Reshaping an antibody against an excisionase family domain

The target was an excisionase family DNA binding domain-containing protein, possibly just one domain of it, and the binder was an antibody Fv. All structures and changes in binding described here were computed, not measured.

Target sequence: MKIATIKREPEDMVYTVEEVATIMRASKQYVYTLINANQIRMLKIPHTRIRKSELERFFRDNEGKDLTNPNEPKDIVI

Starting antibody, with each chain numbered sequentially: VH: QVQLQQSGPELEKPGASVKISCKASGYSTLGYIMNWVKQSHGKSLEWIGLITTLKGKTSYNQKFRGKATLTVDKSSSTAYMDLLSLTSEDSAVYFCARRAMFLRYFEYWGSGTPVTVSS VL: DIELTQSPAIMSASPGEKVTMTCSASSSVKNIHWYQQKSGTSPKRWIYDTSNLASGVPGRFSGSGSGNSYSLTISSVEAEDDATYYCQQESGGIVTFGSGTKVEIK

In silico complex, binder last:
């Protein structure tokens, strides 16, 4: 039973809310606020997860914005 | 651990231009915001401007428009600042300072690049 | 632009003394951040979001304040605290710094 495989970490494609909060230097509560404001999309499998590609999309789309209030994004770099 | 390595000291004549580099010790697919700060002779710090590393968008302190130009090279993880039309008032130490996209403070500072403009 | 006024510009202290320095903003700001800079070196992240100590900052440091009045306190200074401390804010994408408080430990 020898399968030549590239070993992959179990969550290479998804993050937990706690991991995203750590990456953002923010609280889990703030991450949930982003999700609830439809600023970042999540998966339920069955717990909340965020795809790596979605986090990358979120950072790219929101470069230069103030998202202190996720429901009222403000441009601070144009 | 992120380290920002800046190019070495510059000695220039009035009217010349100089290009200062700031190399980050790794690529980030999530991007960051590179800021530039002037410190004249150990005095207060002046913010020059910023550049976003994913889209290359810039914002400048009005005082430095036309004086400083900010660019990035994503492939080498290096940010640049060009200072144009140097005068003795441009003699200072110039720092790059990095922040994560949503933070309002600088997590990492470069080593500083002294620029001396002879009279 | 929001001006940050730091006071005092220079202070001396003996080891063990409590010192407090202030950073006053010309308009209300959300937070003040502090950097320590020793002579000949780059500034270092010291206190962020008004009251949070950066990693490695000794517990004798604290930050407080709100609105347009903020402070950095060292409860019992040590020789290694000899440095200049700068406050900083960001509003609307514009960053400003205070002029610094130089702390000399005798």
């Amino acid at each position: 039973m020898k399968i030549a495989t590239i070993k992959r970490e179990p969550e290479d494609m998804v993050y937990t809310v706690e991991e995203v909060a750590t990456i953002m230097r923010a609280s889990k509560q703030y991450v949930y606020t982003l999700i609830n404001a439809n600023q970042i999309r999540m998966l339920k499998i069955p717990h909340t997860r965020i795809r790596k590609s979605e986090l990358e999309r979120f950072f790219r789309d929101n470069e230069g914005k103030d998202l202190t209030n996720p429901n009222e994004p403000k441009d601070i770099v144009i | 651990q992120v380290q920002l390595q800046q190019s070495g000291p510059e000695l220039e004549k009035p009217g010349a231009s100089v290009k200062i580099s700031c190399k980050a010790s790794g690529y980030s697919t999530l991007g960051y915001i590179m800021n530039w700060v002037k410190q004249s002779h150990g005095k207060s710090l002046e913010w020059i401007g910023l550049i976003t590393t994913l889209k290359g968008k810039t914002s400048y302190n009005q005082k430095f428009r036309g004086k400083a130009t900010l660019t990035v090279d994503k492939s080498s993880s290096t940010a640049y600042m060009d200072l144009l039309s140097l005068t003795s008032e441009d003699s200072a130490v110039y720092f790059c300072a990095r922040r994560a996209m949503f933070l309002r403070y600088f997590e990492y500072w470069g080593s500083g690049t002294p620029v001396t403009v002879s009279s | 632009d929001i001006e940050l006024t730091q006071s005092p510009a220079i202070m001396s202290a003996s080891p063990g003394e409590k010192v407090t320095m202030t950073c006053s903003a010309s308009s209300s700001v959300k937070n003040i951040h502090w950097y320590q800079q020793k002579s000949g070196t780059s500034p270092k992240r010291w206190i962020y979001d008004t009251s949070n100590l950066a990693s490695g900052v000794p517990g004798r440091f604290s930050g407080s304040g709100s609105g347009n009045s903020y402070s950095l306190t060292i409860s019992s200074v040590e020789a290694e605290d000899d440095a200049t401390y700068y406050c900083q804010q960001e509003s609307g994408g514009i960053v400003t710094f205070g002029s610094g408080t130089k702390v000399e430990i005798k």

The site combined a helical stretch of the target, including Leu55, Glu56, Phe58, Phe59 and Arg60, with loop residues such as Arg25, Glu63 and Asp66 and a greasy tail of Ile76, Val77 and Ile78. Each step altered the current lead, initially the starting antibody.

According to the prediction, the heavy Leu30→Tyr + heavy Leu54→Gly variant bound worse than the current lead. Leu30 had rested on target Leu55, Glu56 and Phe59, while Leu54 lay against Arg60 and Glu63. Glycine removed that second side chain altogether, a plausible cost, but the variant could not be placed reliably and neither replacement was tested alone.

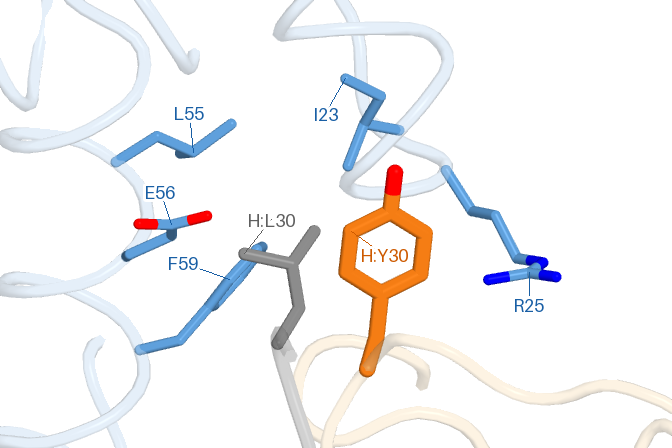
Heavy Leu30→Tyr near target Leu55, Glu56 and Phe59, with the old side chain gray, the new one orange and target residues blue. Throughout, dashed lines are the polar contacts of just the one model drawn; a bond that most other predictions lack is treated as absent in the text.

Next came heavy Leu50→Phe + heavy Leu103→Asp. The pair hurt predicted binding. The leucines had leaned on target Val77 and Arg25, respectively. Aspartate might seem a natural partner for arginine, but with the variant's position uncertain, there was no evidence of a salt bridge.

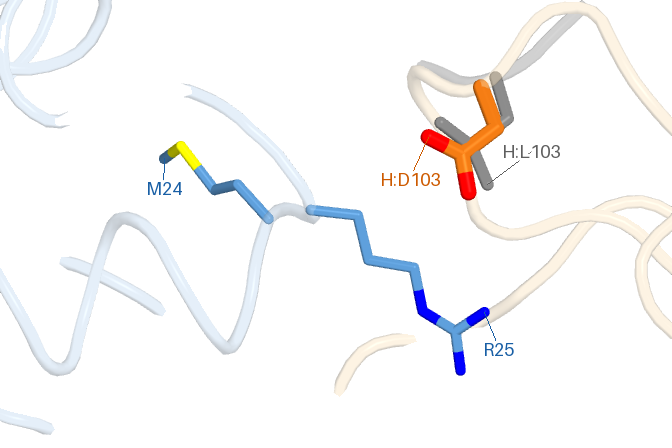
Heavy Leu103→Asp beside target Met24 and Arg25.

Heavy Arg99→Ile weakened modelled binding. The arginine had only grazed target Ile76, and no dependable arrangement emerged for the isoleucine. So faint a contact did not explain the loss; perhaps Arg99 supported its own loop, CDR-H3.

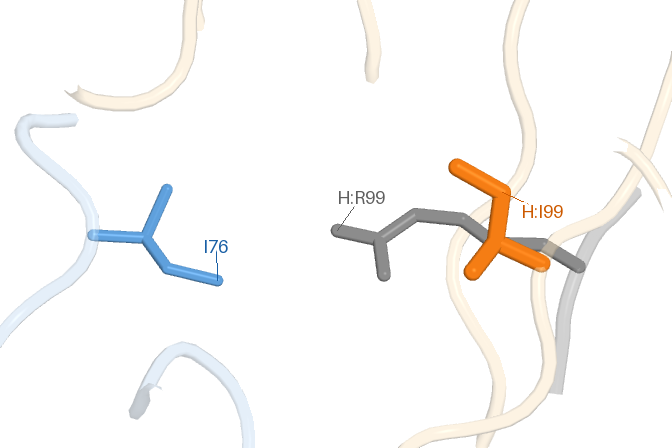
Heavy Arg99→Ile near target Ile76.

Carrying heavy Ala100→Ile + light Gly93→Val, the antibody was about unchanged in predicted binding. Ile100 kept alanine's contact with target Arg25 and reached Met24, while Val93 settled against Ile76, which glycine had scarcely met. Nearby, heavy Phe102 gained Met24 but lost Leu67. The extra bulk fitted without a clear benefit and was not kept.

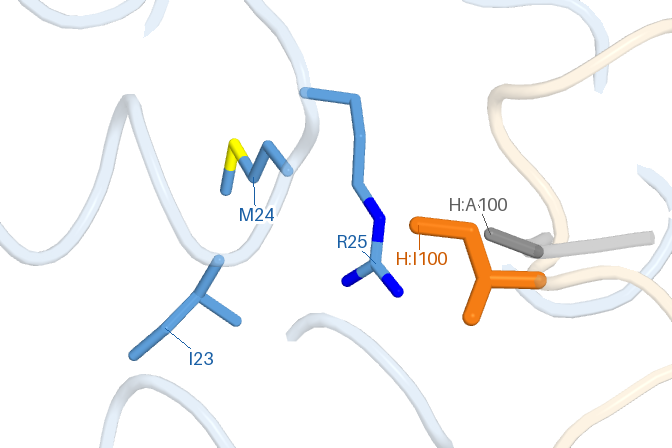
Heavy Ala100→Ile beside target Ile23, Met24 and Arg25.

The heavy Thr52→Ser variant was predicted to bind far worse than the current lead. Threonine had both hydrogen-bonded to target Glu63 and nestled against it. Serine retains the hydroxyl, so the missing methyl group may have mattered for packing or for aiming that bond, though the variant's own geometry was unresolved.

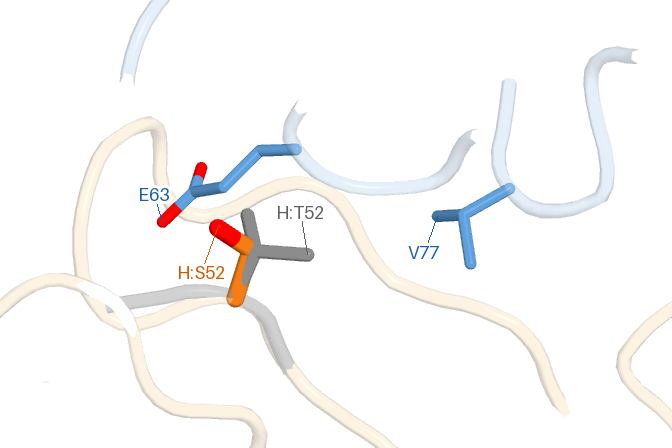
Heavy Thr52→Ser laid onto the earlier design's pose, with target Glu63 and Val77.

Then came heavy Phe102→His + heavy Arg104→Lys, which lowered expected binding. Phe102 had sat among target Phe58, Phe59, Asn62 and Leu67, and Arg104 had formed a salt bridge with Asp66. Histidine is more polar than phenylalanine, and lysine lacks arginine's broad hydrogen-bonding tip. Either could have been responsible, and the new contacts could not be established.

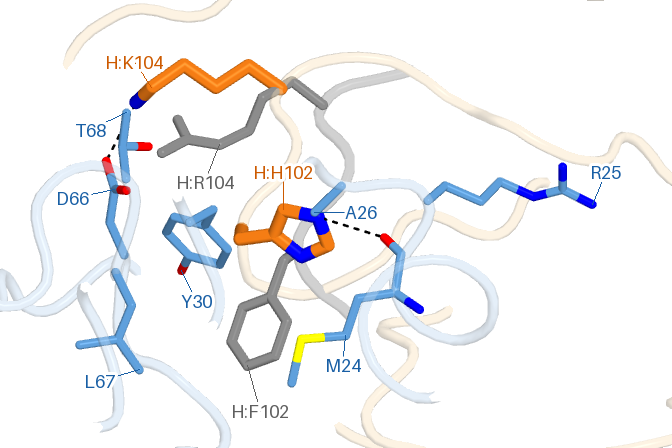
Heavy Phe102→His + heavy Arg104→Lys, with target residues including Asp66 and Leu67.

Heavy Leu50→Tyr + heavy Thr52→Asn sharply weakened predicted binding and left no trustworthy model of the complex. The pair disturbed both leucine's contact with target Val77 and threonine's grip on Glu63. Asparagine can donate hydrogen bonds, but like serine it lacks threonine's branched shape.

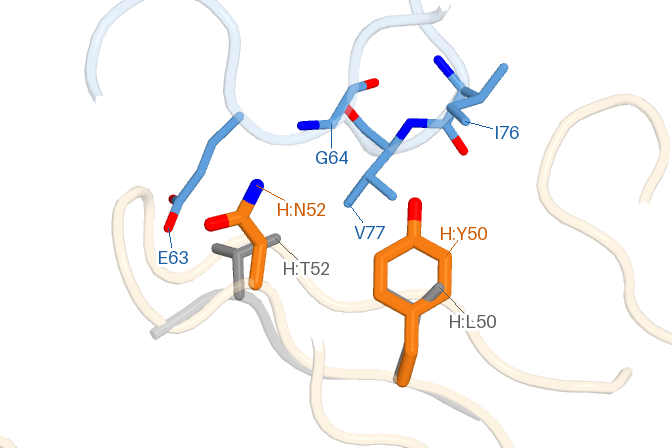
Heavy Leu50→Tyr + heavy Thr52→Asn laid onto the earlier design's pose, with target Glu63 and Val77.

With heavy Leu30→Ile + light Glu90→Asn, the antibody was impaired in computed binding. Isoleucine branches closer to the backbone than leucine and may have fitted target Leu55, Glu56 and Phe59 less well. Glu90 had merely brushed Ile76, but could have mattered within the antibody. The placement was too uncertain to tell.

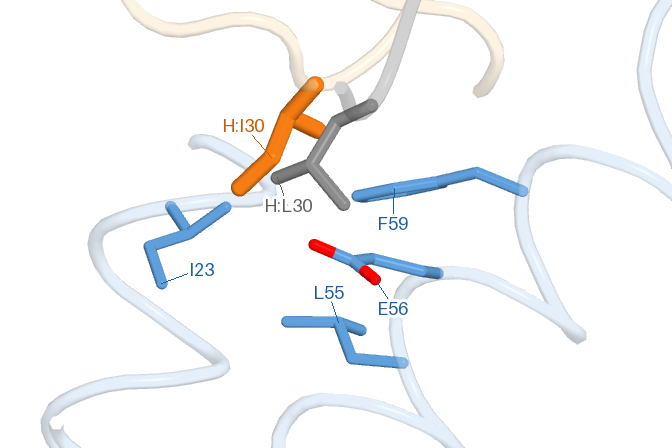
Heavy Leu30→Ile near target Leu55, Glu56 and Phe59.

In the prediction, the heavy Leu50→Asn + light Lys30→Gln variant bound far worse than the current lead, with no clear docking position. Lys30 had hardly reached target Thr68, whereas Leu50 had covered Val77, a poor partner for a polar amide. Every replacement of Leu50 had accompanied a loss, though always alongside another change.

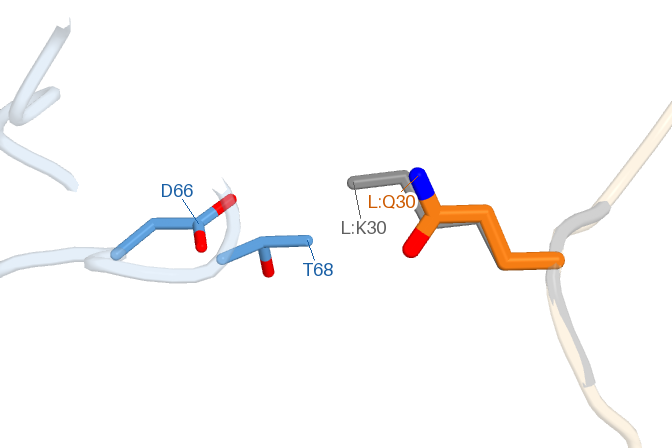
Light Lys30→Gln laid onto the earlier design's pose, with target Asp66 and Thr68.

The next step was heavy Thr52→Lys. It badly hurt predicted binding. A positive charge beside target Glu63 looked attractive, yet no convincing complex resulted. Together with the serine result, this suggested that the position needed threonine's particular shape more than a hydroxyl or an opposite charge alone.

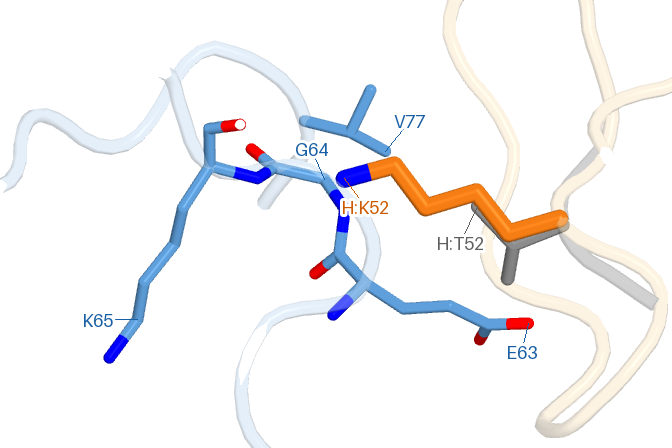
Heavy Thr52→Lys laid onto the earlier design's pose, with target Glu63, Gly64, Lys65 and Val77.

Heavy Lys57→Leu strengthened modelled binding. Lysine had only skimmed target Val77, while leucine packed against it. A nonpolar side chain probably suited the greasy tail better than a charged one. This variant became the current lead.

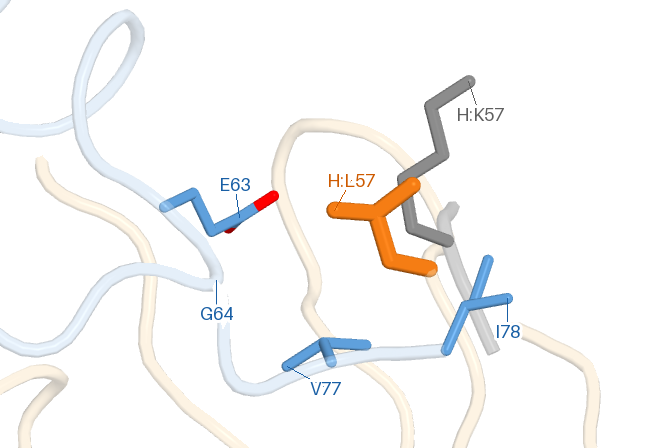
Heavy Lys57→Leu beside target Val77 and Ile78.

Carrying heavy Ala100→Ser, the antibody lost ground in predicted binding. Alanine had only a light touch on target Arg25 in this lead, and serine made no lasting contact. Heavy Leu30 also lost Leu55, and heavy Met101 lost Glu63. Since isoleucine had been tolerated here, the position may prefer a nonpolar side chain. Alanine stayed.

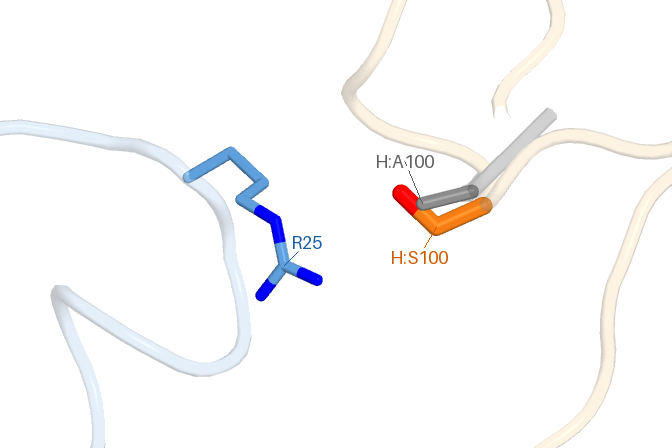
Heavy Ala100→Ser near target Arg25.

The heavy Leu30→Trp + heavy Thr58→Lys variant was predicted to bind better than the current lead, and took its place. Tryptophan kept leucine's contacts with target Leu55, Glu56 and Phe59 and extended to Tyr15 and Ile23, although heavy Thr29 lost its hydrogen bond to Glu56. Thr58 had been at the fringe of Val77 and Ile78, and Lys58 made no consistent contact. The broad ring was the likelier contributor, but it was not isolated, and the earlier tyrosine pair cautioned against assuming any aromatic would do.

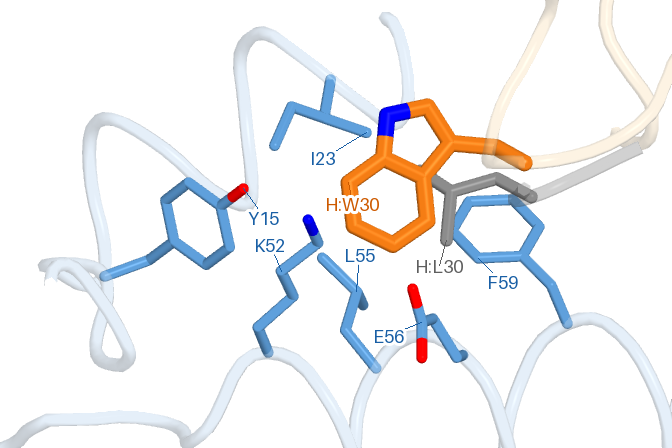
Heavy Leu30→Trp among target Tyr15, Ile23, Leu55, Glu56 and Phe59.

Then came heavy Thr53→Gly + heavy Phe102→Trp, which greatly reduced expected binding. Thr53 had bonded to target Glu63 through its backbone, and glycine may have loosened that loop. Tryptophan may have been too large for phenylalanine's place by Phe58, Phe59, Asn62 and Leu67. Without a reliable structure, both ideas remained conjecture.

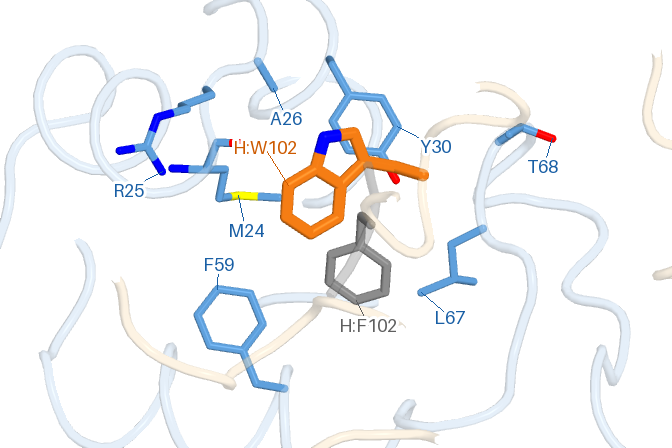
Heavy Phe102→Trp, with target residues including Met24, Phe59 and Leu67.

Heavy Leu103→Thr + light Gly93→Tyr greatly strengthened predicted binding, and both were kept. Threonine preserved leucine's contact with target Arg25. Where glycine had barely reached Ile76, tyrosine lay against Gly64, Ile76 and Ile78 and hydrogen-bonded to the Gly64 backbone. Its ring and hydroxyl plausibly offered more than valine had, though the gain belonged to the pair. It came despite heavy Thr53 losing its bond to Glu63 and heavy Phe102 losing Leu67.

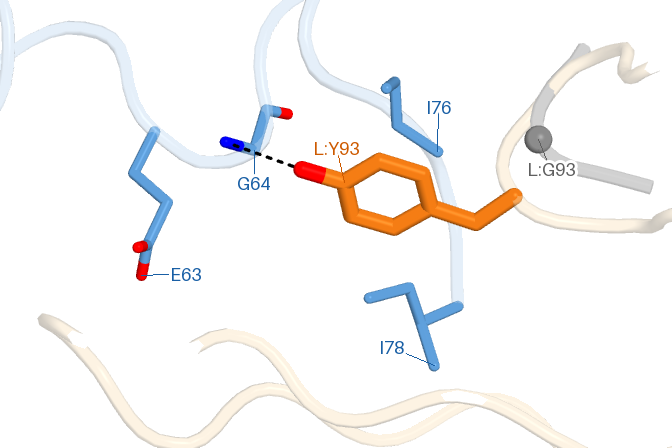
Light Gly93→Tyr beside target Gly64, Ile76 and Ile78.

That design was the best overall, with a confidently modelled interface and far better predicted binding than the start. It carried heavy Leu30→Trp + Lys57→Leu + Thr58→Lys + Leu103→Thr, along with light Gly93→Tyr.

Final antibody: VH: QVQLQQSGPELEKPGASVKISCKASGYSTWGYIMNWVKQSHGKSLEWIGLITTLKGLKSYNQKFRGKATLTVDKSSSTAYMDLLSLTSEDSAVYFCARRAMFTRYFEYWGSGTPVTVSS VL: DIELTQSPAIMSASPGEKVTMTCSASSSVKNIHWYQQKSGTSPKRWIYDTSNLASGVPGRFSGSGSGNSYSLTISSVEAEDDATYYCQQESGYIVTFGSGTKVEIK

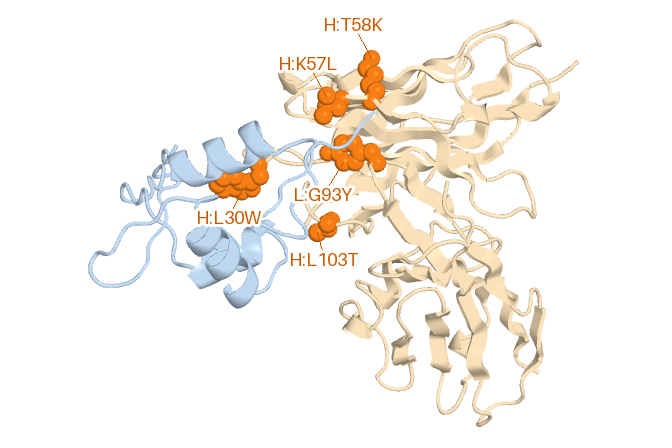
The final complex, with the target pale blue, the antibody pale orange and side chains that differ from the start as orange spheres.

For this target, the predictions favored a preserved core with better coverage around it. In the core, heavy Thr52 and the backbones of heavy Leu54 and Lys55 held target Glu63, heavy Met101 and Phe102 covered Phe59, and heavy Arg104 and Glu107 paired with Asp66 and Arg25. Around it, they favored a broad tryptophan at heavy 30 reaching Tyr15 and Ile23, a nonpolar leucine at heavy 57 on the tail (against Ile78 in the final model), and a tyrosine at light 93 offering both packing and a hydrogen bond. They argued against replacing heavy Thr52, or putting isoleucine at heavy 99 or serine at heavy 100. Less firmly, since these were changed only in pairs, they favored leaving heavy Leu50 and Phe102 alone and keeping glycine out of heavy 53 and 54.